Q: The target is Large ribosomal subunit protein uL30-like ferredoxin-like fold domain-containing protein, from Boreoeutheria: MSPERLSQSVPDKHSLAFVIRMEKIEGVSLLVKSTIMKLGLKKLFSGVFVKVTPQSMRMLRTVEPYVTCGFPNLKSVRELILKRGQAKINNKTVPLTDNTVIEEHLGQFGVICLEDLIHEIAFPGKHFQQISSFLCPFHLSVARHATKNRVGFLKGMGSPGCRGDRINQLIRQLN

The starting antibody Fv, numbered sequentially along each chain, is: VH: QITLKESGPTLVKPTQTLTLTCTFSGFSFSTDEVSLSWIRQPPGKALEWLASIEYDDDKRYNPSLKSRLTVTKDTSKNQVVLTMTNMDPVDTATYYCARLDVDHEIYWGQGTLVTVSS VL: DIQMTQSPSSLSTSVGDRVTITCRASQDIYRFLAWYQQKPGKAPKLLIYDATTLQSGVASRFSGSGSGTDFTFTISSLQPEDVATYFCQQLRTGRWTFGQGTKLEIK

Predicted complex (target, then binder):
Amino acid sequence: MSPERLSQSVPDKHSLAFVIRMEKIEGVSLLVKSTIMKLGLKKLFSGVFVKVTPQSMRMLRTVEPYVTCGFPNLKSVRELILKRGQAKINNKTVPLTDNTVIEEHLGQFGVICLEDLIHEIAFPGKHFQQISSFLCPFHLSVARHATKNRVGFLKGMGSPGCRGDRINQLIRQLN
Amino acid sequence: QITLKESGPTLVKPTQTLTLTCTFSGFSFSTDEVSLSWIRQPPGKALEWLASIEYDDDKRYNPSLKSRLTVTKDTSKNQVVLTMTNMDPVDTATYYCARLDVDHEIYWGQGTLVTVSS
Amino acid sequence: DIQMTQSPSSLSTSVGDRVTITCRASQDIYRFLAWYQQKPGKAPKLLIYDATTLQSGVASRFSGSGSGTDFTFTISSLQPEDVATYFCQQLRTGRWTFGQGTKLEIK
């Protein structure tokens, strides 16, 4: 099932999206370049969580040729954060293995452990922007698919566009 | 109140170099993620994009004219300058500067007519 | 480069009529298309961006549709002040390209 073009309307039953950069951005317009950087998608196969809002959906439409997106379930959110979760503290990346670090930086929002962080990302609330900005972009990998069939994988699974709930399949393959 | 104004000569002789300046206000390359573009329109013909310069000094040129074009900016003066070499009567056009921002907004200057003739 | 082909090149119609103008891109440009109105001696005026989104302050009789390679601009009921040249622009790449324009007149 191929990814679909993003609609102009905001999905009303989903509050969280996951966005993965799938294409190079050499030669792109200023609008695309700036939007990719605001989303934090500097590297190919980087992924970020995005709260679904009219503004964020406009941003995703702007970068539509270069990203794939969909609606991650709780399992995918948990697995991404547990396996690849890193925080940006004083311009350094730190693994999310110590709840005292989480509490120190996010305790004011009621987040004192890794499970709280997972919950606040999976179910975006008032403090989503502050909580999600604590996370570094996820650096996903096609290394497990670096067999002789890698080209077929990228053509079928790495295409730009919206995958809806099928993003969870892609997350399992790239995480 | 974003404004853009093109200035420069209105008459140029064949083979001469054209220098046009876009002076702008209401934004700055130091604070805003914007692109300034030069576009021309020969009388009665379609618009043709020439060059763009972005806030981070990334420059883009129309491939068919690249050897003739240079675009630069002076952030302190709020100016962008286009230089086009070896002018020919077919280059007679109204030249516009335009600002593109990251919110899809495009602001055009009023344009300046440049005539290339002996 | 991405070429924009616009049709028709000119159109003469009556006040109150529905006007339709098309643009075709040589490559997939997704929704990255703008429509402009230009009156003689004036700079282009943006009417529609992202193929379908009406610019603030533009009358609701103007609309756009399409995606990919085929795009349509519509004036639902032509008014006398709509006499102008209309053209499309692709914005997928940083190398802007424009349609050749459609001159709209009232007969």

A: The structures and binding effects here, however plausible, are predictions rather than measurements.

Q: The first round makes heavy H104Y and light R31M/R92T. What happens?

A: Heavy His104 rests on target Leu31. Light Arg31 contacts target Leu6 and Arg61 and salt-bridges Glu64, while light Arg92 is peripheral. The set is computed to be strongly unfavorable. No reliable pose emerges; losing Arg31's contacts may contribute.

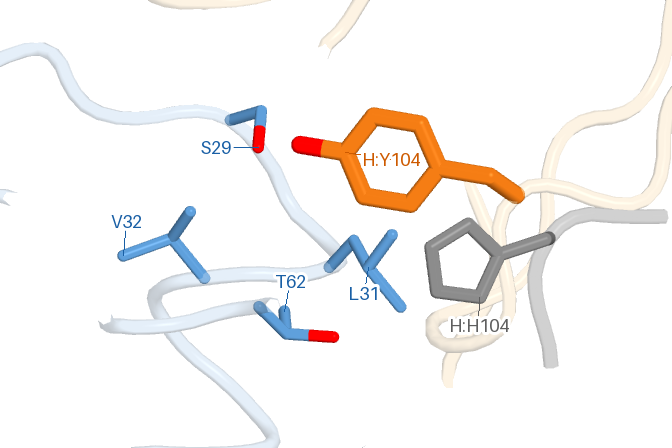
Heavy H104Y is overlaid on the earlier pose, old side chain gray and new orange, with target Ser29, Leu31, Val32 and Thr62 blue. Dashes in these pictures mark polar contacts in a single prediction; some don't hold up in repeat predictions, and the text doesn't count them.

Q: What about light L91D?

A: Leu91 grazes target Ser29. Aspartate is computed to be favorable, and this design becomes the incumbent. Asp91 also just grazes Ser29, but heavy Val102 now meets target Leu30 and light Phe32 meets target Val32, suggesting an indirect benefit.

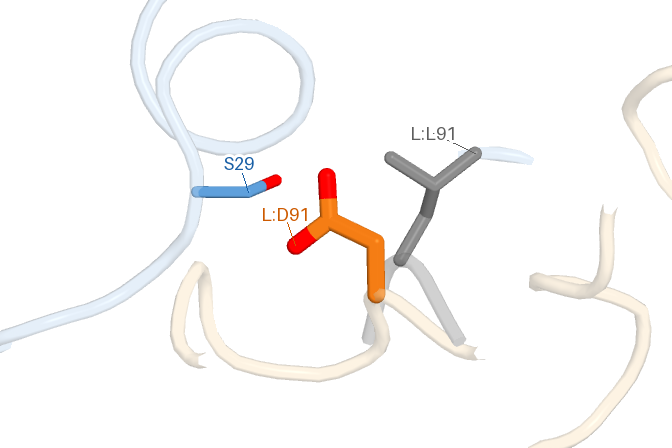
Light L91D is shown beside target Ser29.

Q: And heavy Y55V/D58W with light G94T?

A: Heavy Tyr55 lies against target Leu30, heavy Asp58 pairs with target Lys33, and light Gly94 skims target Ser29. This round is computed to be very unfavorable. The pose is uncertain, though lost aromatic packing and charge pairing are plausible costs.

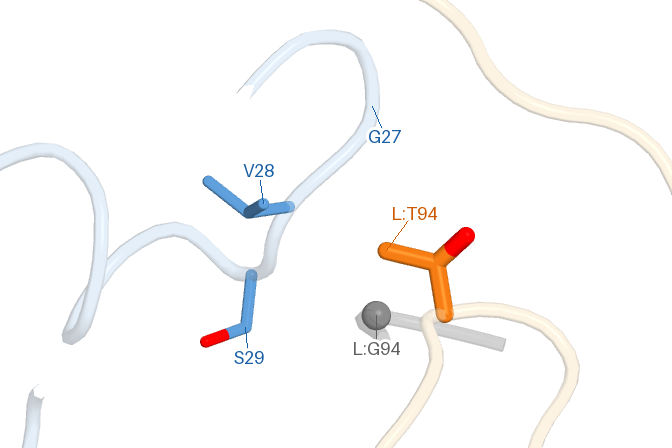
Light G94T is overlaid on the earlier pose near target Gly27, Val28 and Ser29.

Q: How does heavy V34M/L100M fare?

A: Both original residues only brush target Leu30. The effect is computed to be neutral, so the incumbent stays. Neither methionine engages Leu30 any further.

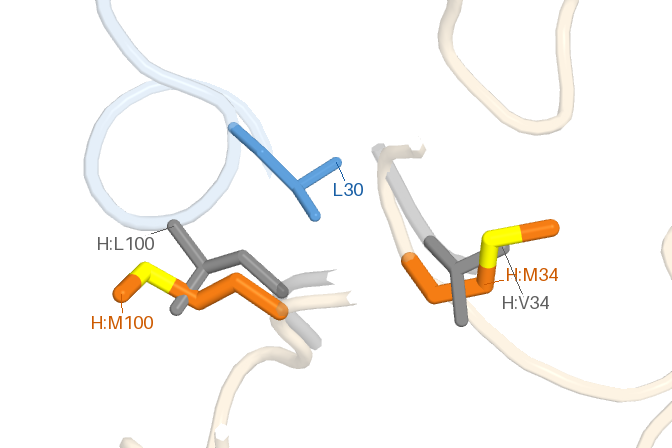
Heavy V34M/L100M appears with target Leu30.

Q: What does light T93S do?

A: Thr93 skirts the target's Gly27–Ser29 loop. Essentially no change is predicted, and the mutation is dropped. Serine keeps the same faint contacts, so threonine's methyl group seems dispensable.

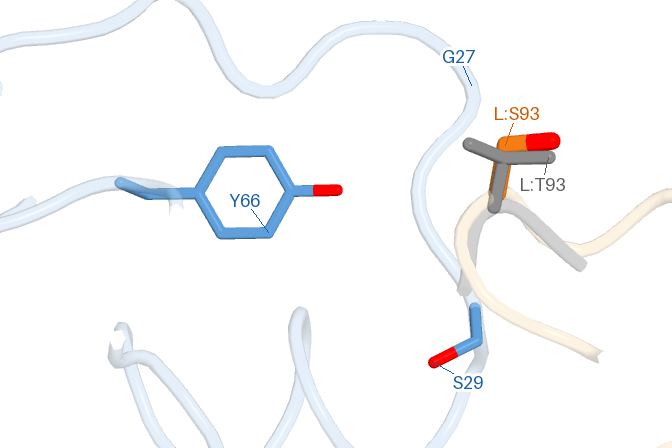
Light T93S is drawn with target Gly27, Ser29 and Tyr66.

Q: And light D50Y?

A: Asp50 has no consistent target partner. Replacing it is computed to be unfavorable. Tyrosine packs against target Arg61 and Thr62 and hydrogen-bonds their backbone, but light Asp28 and Tyr30 lose target Arg5, and light Arg31 loses its packing on Arg61. The new contacts apparently cost more than they bring.

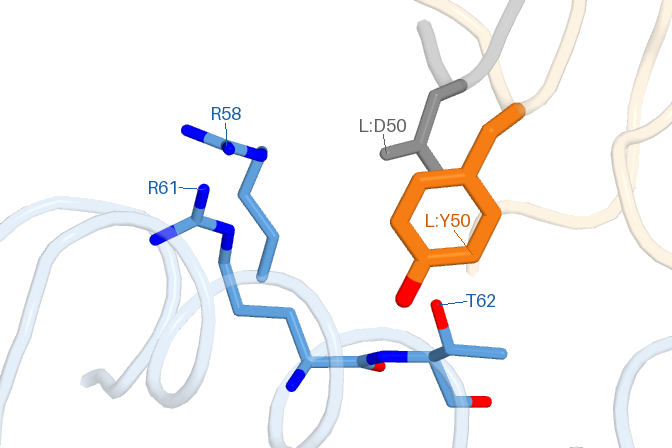
Light D50Y appears with target Arg58, Arg61 and Thr62.

Q: What comes of light F32S/R92L?

A: Phe32 covers target Val32, Thr62 and Pro65; light Arg92 brushes target Pro65 and Tyr66. The pair is computed to be highly unfavorable and yields no dependable pose. Serine probably cannot replace a ring on this largely nonpolar patch, though neither mutation is tested alone.

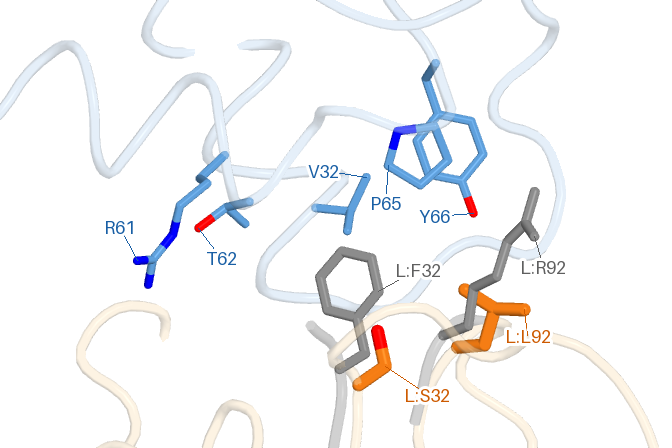
Light F32S/R92L is shown with target Val32, Thr62, Pro65 and Tyr66.

Q: And heavy D101I with light F32T?

A: Heavy Asp101 grazes target Leu30, while light Phe32 covers that same patch. The result is computed to be strongly unfavorable, with the pose unresolved. Both rounds removing Phe32 fare badly, which implicates the ring without isolating it.

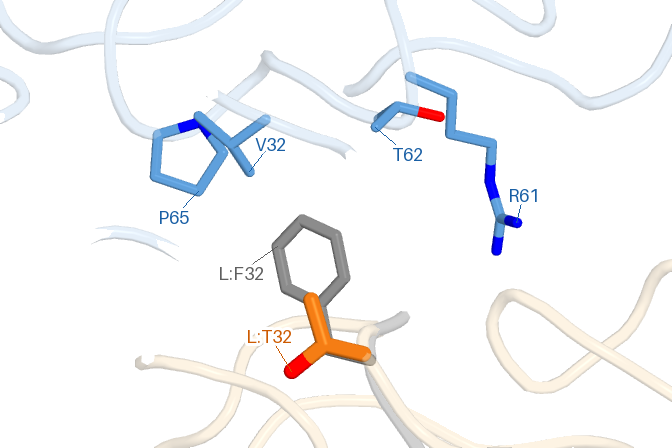
Light F32T is overlaid on the earlier pose beside target Val32, Arg61, Thr62 and Pro65.

Q: What about heavy S35V/R60K with light Y30W?

A: Heavy Ser35 skims target Leu30. Heavy Arg60 hydrogen-bonds the backbone of target Gly27 and Val28 but sits near the similarly charged Lys33. Light Tyr30 lies against target Arg5, Glu64 and Pro65. Computed to be favorable, all three mutations join the incumbent.

Val35 packs against Leu30, Lys60 keeps the Val28 bond without crowding Lys33, and Trp30 additionally reaches target Pro160. Light Arg92 and Arg95 gain hydrogen bonds to target Tyr66 and Gly27, respectively. Better packing and less repulsion may both help.

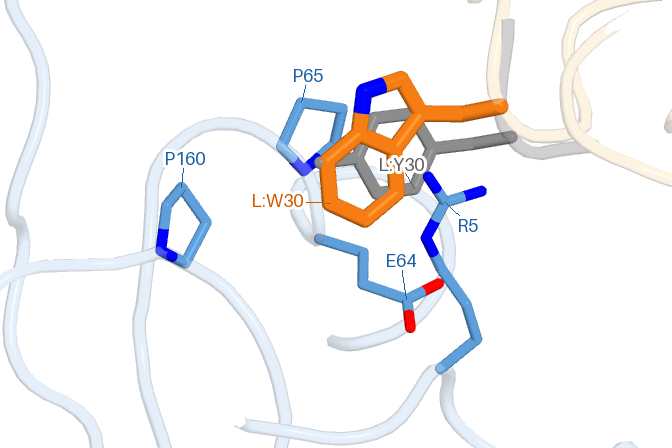
Light Y30W appears with target Arg5, Glu64, Pro65 and Pro160.

Q: What does the reversal heavy K60R do?

A: Lys60 bonds to the target's Val28 backbone. Restoring arginine is computed to be unfavorable, so lysine stays. Arginine keeps that bond but again approaches target Lys33, and the new light Arg92 and Arg95 hydrogen bonds vanish. Lysine therefore seems to matter in itself, perhaps by easing repulsion.

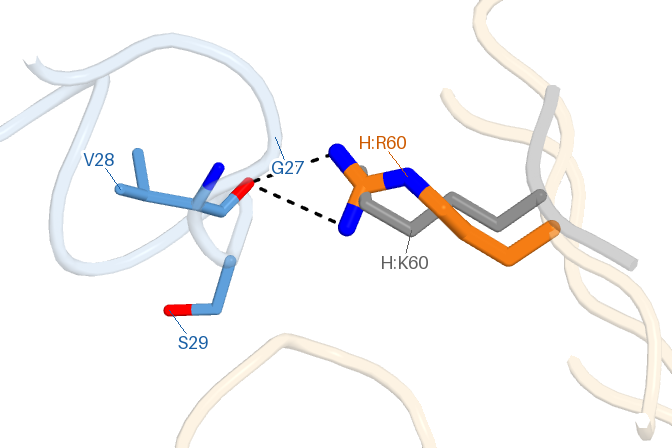
Heavy K60R is drawn with target Gly27, Val28 and Ser29.

Q: And light T53S?

A: Thr53 has no lasting target contact in the incumbent. The swap is computed to be neutral and is not kept. Serine finds no partner either.

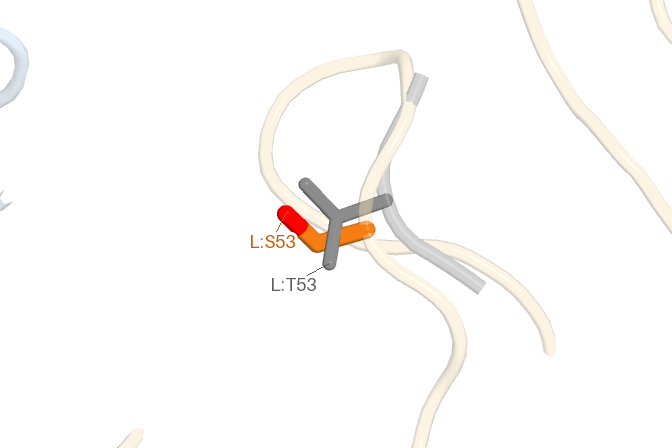
Light T53S is shown with no target residue close enough to draw.

Q: How about heavy D56N with light D28T/T93N?

A: Heavy Asp56 salt-bridges target Lys33, light Asp28 salt-bridges target Arg5, and light Thr93 skirts the target's Gly27–Ser29 loop. Together the mutations are computed to be very unfavorable. No trustworthy pose results, but neutralizing both acids is a likely cause.

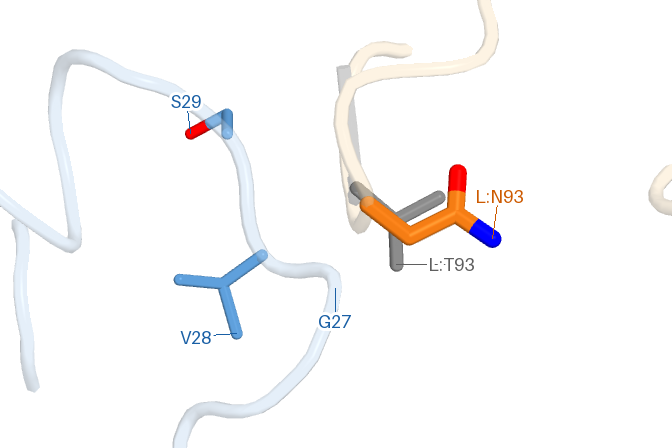
Light T93N appears beside target Gly27, Val28 and Ser29.

Q: What happens with heavy E54L and light T53S?

A: Heavy Glu54 touches target Leu30 and salt-bridges Lys33; light Thr53 remains unengaged. This pair is computed to be favorable, and both are carried forward. Leu54 packs against Leu30 and Lys33, while Ser53 grazes target Arg61. The pose shifts: heavy Glu33 gains a salt bridge to target Lys38, and heavy Asp58 meets Leu30 as heavy Tyr55 and Val102 leave it.

Since T53S alone is neutral, leucine probably drives the gain. It may suit Leu30 and the hydrocarbon stem of Lys33, whose charge heavy Asp56 and Asp58 still balance.

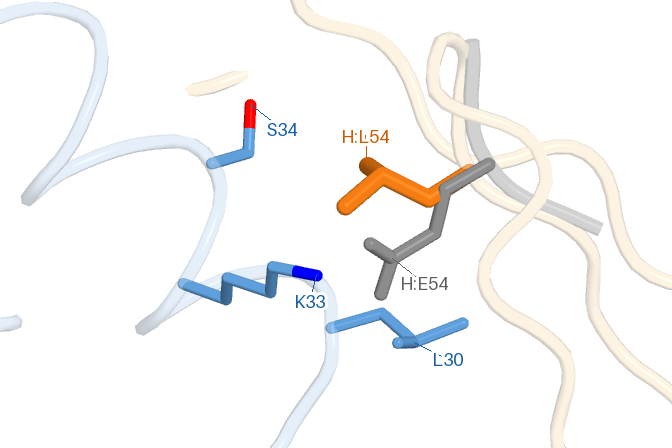
Heavy E54L is shown with target Leu30, Lys33 and Ser34, the old binder overlaid on the new pose.

Q: And heavy S52D/D103G with light R31G?

A: Heavy Ser52 brushes target Leu30. Heavy Asp103 hydrogen-bonds target Gln55 and salt-bridges Arg58. Light Arg31 pairs with target Glu64, close to Arg61. The combination is computed to be strongly unfavorable.

In a shifted pose, Asp52 still brushes Leu30, the Gly103 backbone bonds to target Thr62, and Gly31 skims target Arg5. Heavy Asp56 also loses target Lys33. The missing salt bridges plausibly explain the drop.

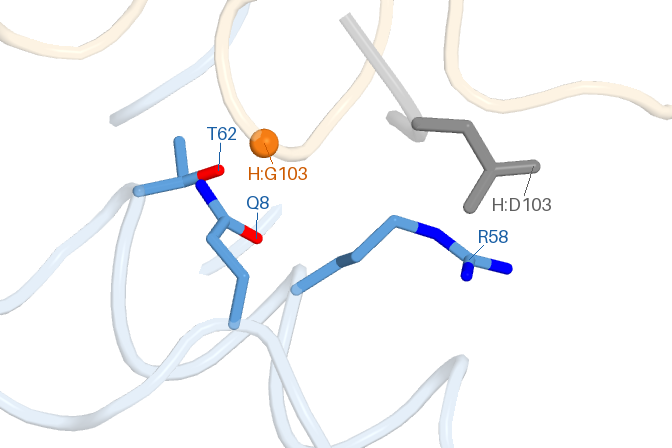
Heavy D103G appears with target Gln8, Arg58 and Thr62, the old binder overlaid on the new pose.

Q: What of heavy H104F with light R92Y/T93M?

A: Heavy His104 now hydrogen-bonds target Thr62, and both light residues border the target's Gly27–Ser29 loop. This round is computed to be highly unfavorable, leaving no credible pose. Phenylalanine cannot make histidine's hydrogen bond, but every round altering light Arg92 also fares badly, so the cause is unclear.

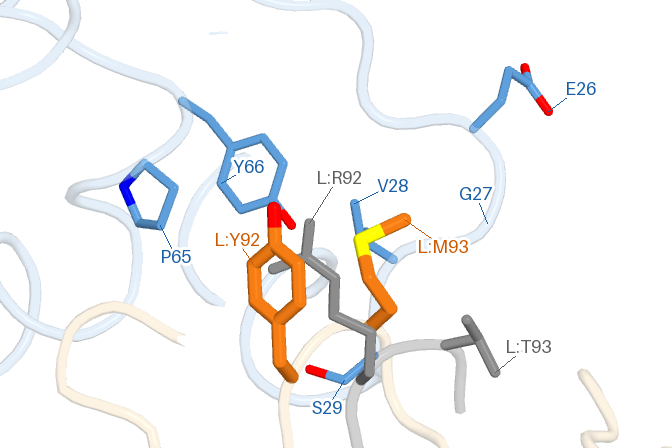
Light R92Y/T93M is drawn with target Glu26 through Ser29, Pro65 and Tyr66.

Q: And heavy L54I with light W30Y?

A: Heavy Leu54 rests on target Leu30 and Lys33, and light Trp30 on target Glu64 and Pro65. The change is computed to be unfavorable. Ile54 keeps both partners, and Tyr30 keeps Pro65 while hydrogen-bonding Glu64. Heavy Val35 gains target Leu31, but heavy Glu33 loses its backbone bond to target Ser34. Side-chain shape may matter, though the contacts offer no clear explanation.

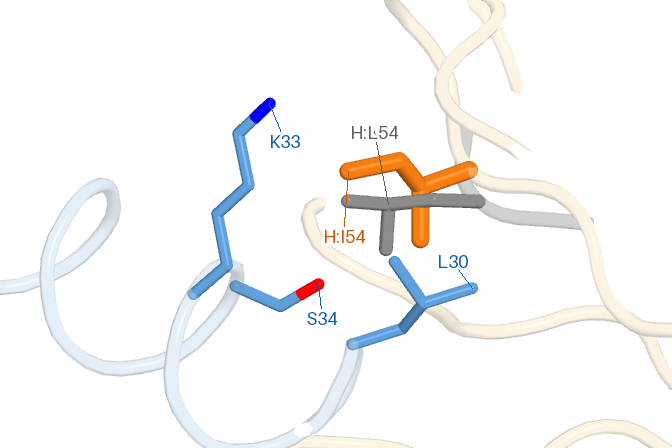
Heavy L54I appears with target Leu30, Lys33 and Ser34.

Q: Which design is best overall?

A: The one carrying heavy S35V/E54L/R60K and light Y30W/T53S/L91D, computed to be far more favorable than the start: VH: QITLKESGPTLVKPTQTLTLTCTFSGFSFSTDEVVLSWIRQPPGKALEWLASILYDDDKKYNPSLKSRLTVTKDTSKNQVVLTMTNMDPVDTATYYCARLDVDHEIYWGQGTLVTVSS VL: DIQMTQSPSSLSTSVGDRVTITCRASQDIWRFLAWYQQKPGKAPKLLIYDATSLQSGVASRFSGSGSGTDFTFTISSLQPEDVATYFCQQDRTGRWTFGQGTKLEIK

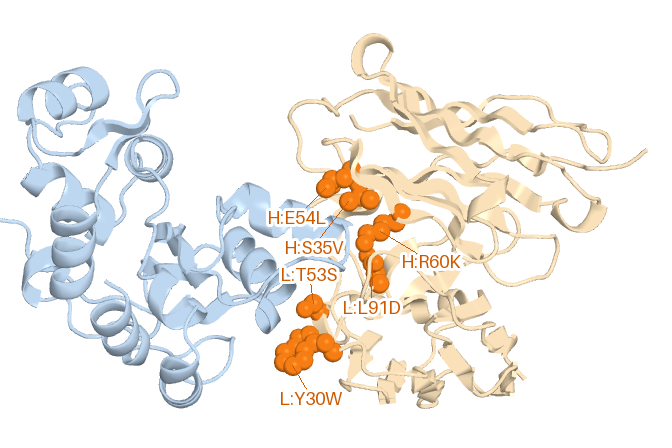
The final complex shows the target pale blue and the binder pale orange, with mutated side chains as orange spheres.

Q: What does this target want from a binder?

A: The predictions favor nonpolar packing bordered by complementary charges. Target Leu30 takes aliphatic side chains at heavy 35 and 54, while heavy Leu100 and Val102 cover target Leu31 and Met59, respectively. Target Pro65 suits aromatic rings, here light Trp30 and Phe32.

Acids at heavy 56 and 58 meet target Lys33, heavy Glu33 meets target Lys38, and heavy Asp103 meets target Arg58. Light Arg31 complements target Glu64, and heavy His104 hydrogen-bonds target Thr62. Lysine is preferred to arginine at heavy 60, and aspartate to leucine at light 91.

The predictions discourage tyrosine at light 50 and, from combined mutations only, shrinking light Phe32, replacing heavy His104 or light Arg92, or removing several salt bridges at once.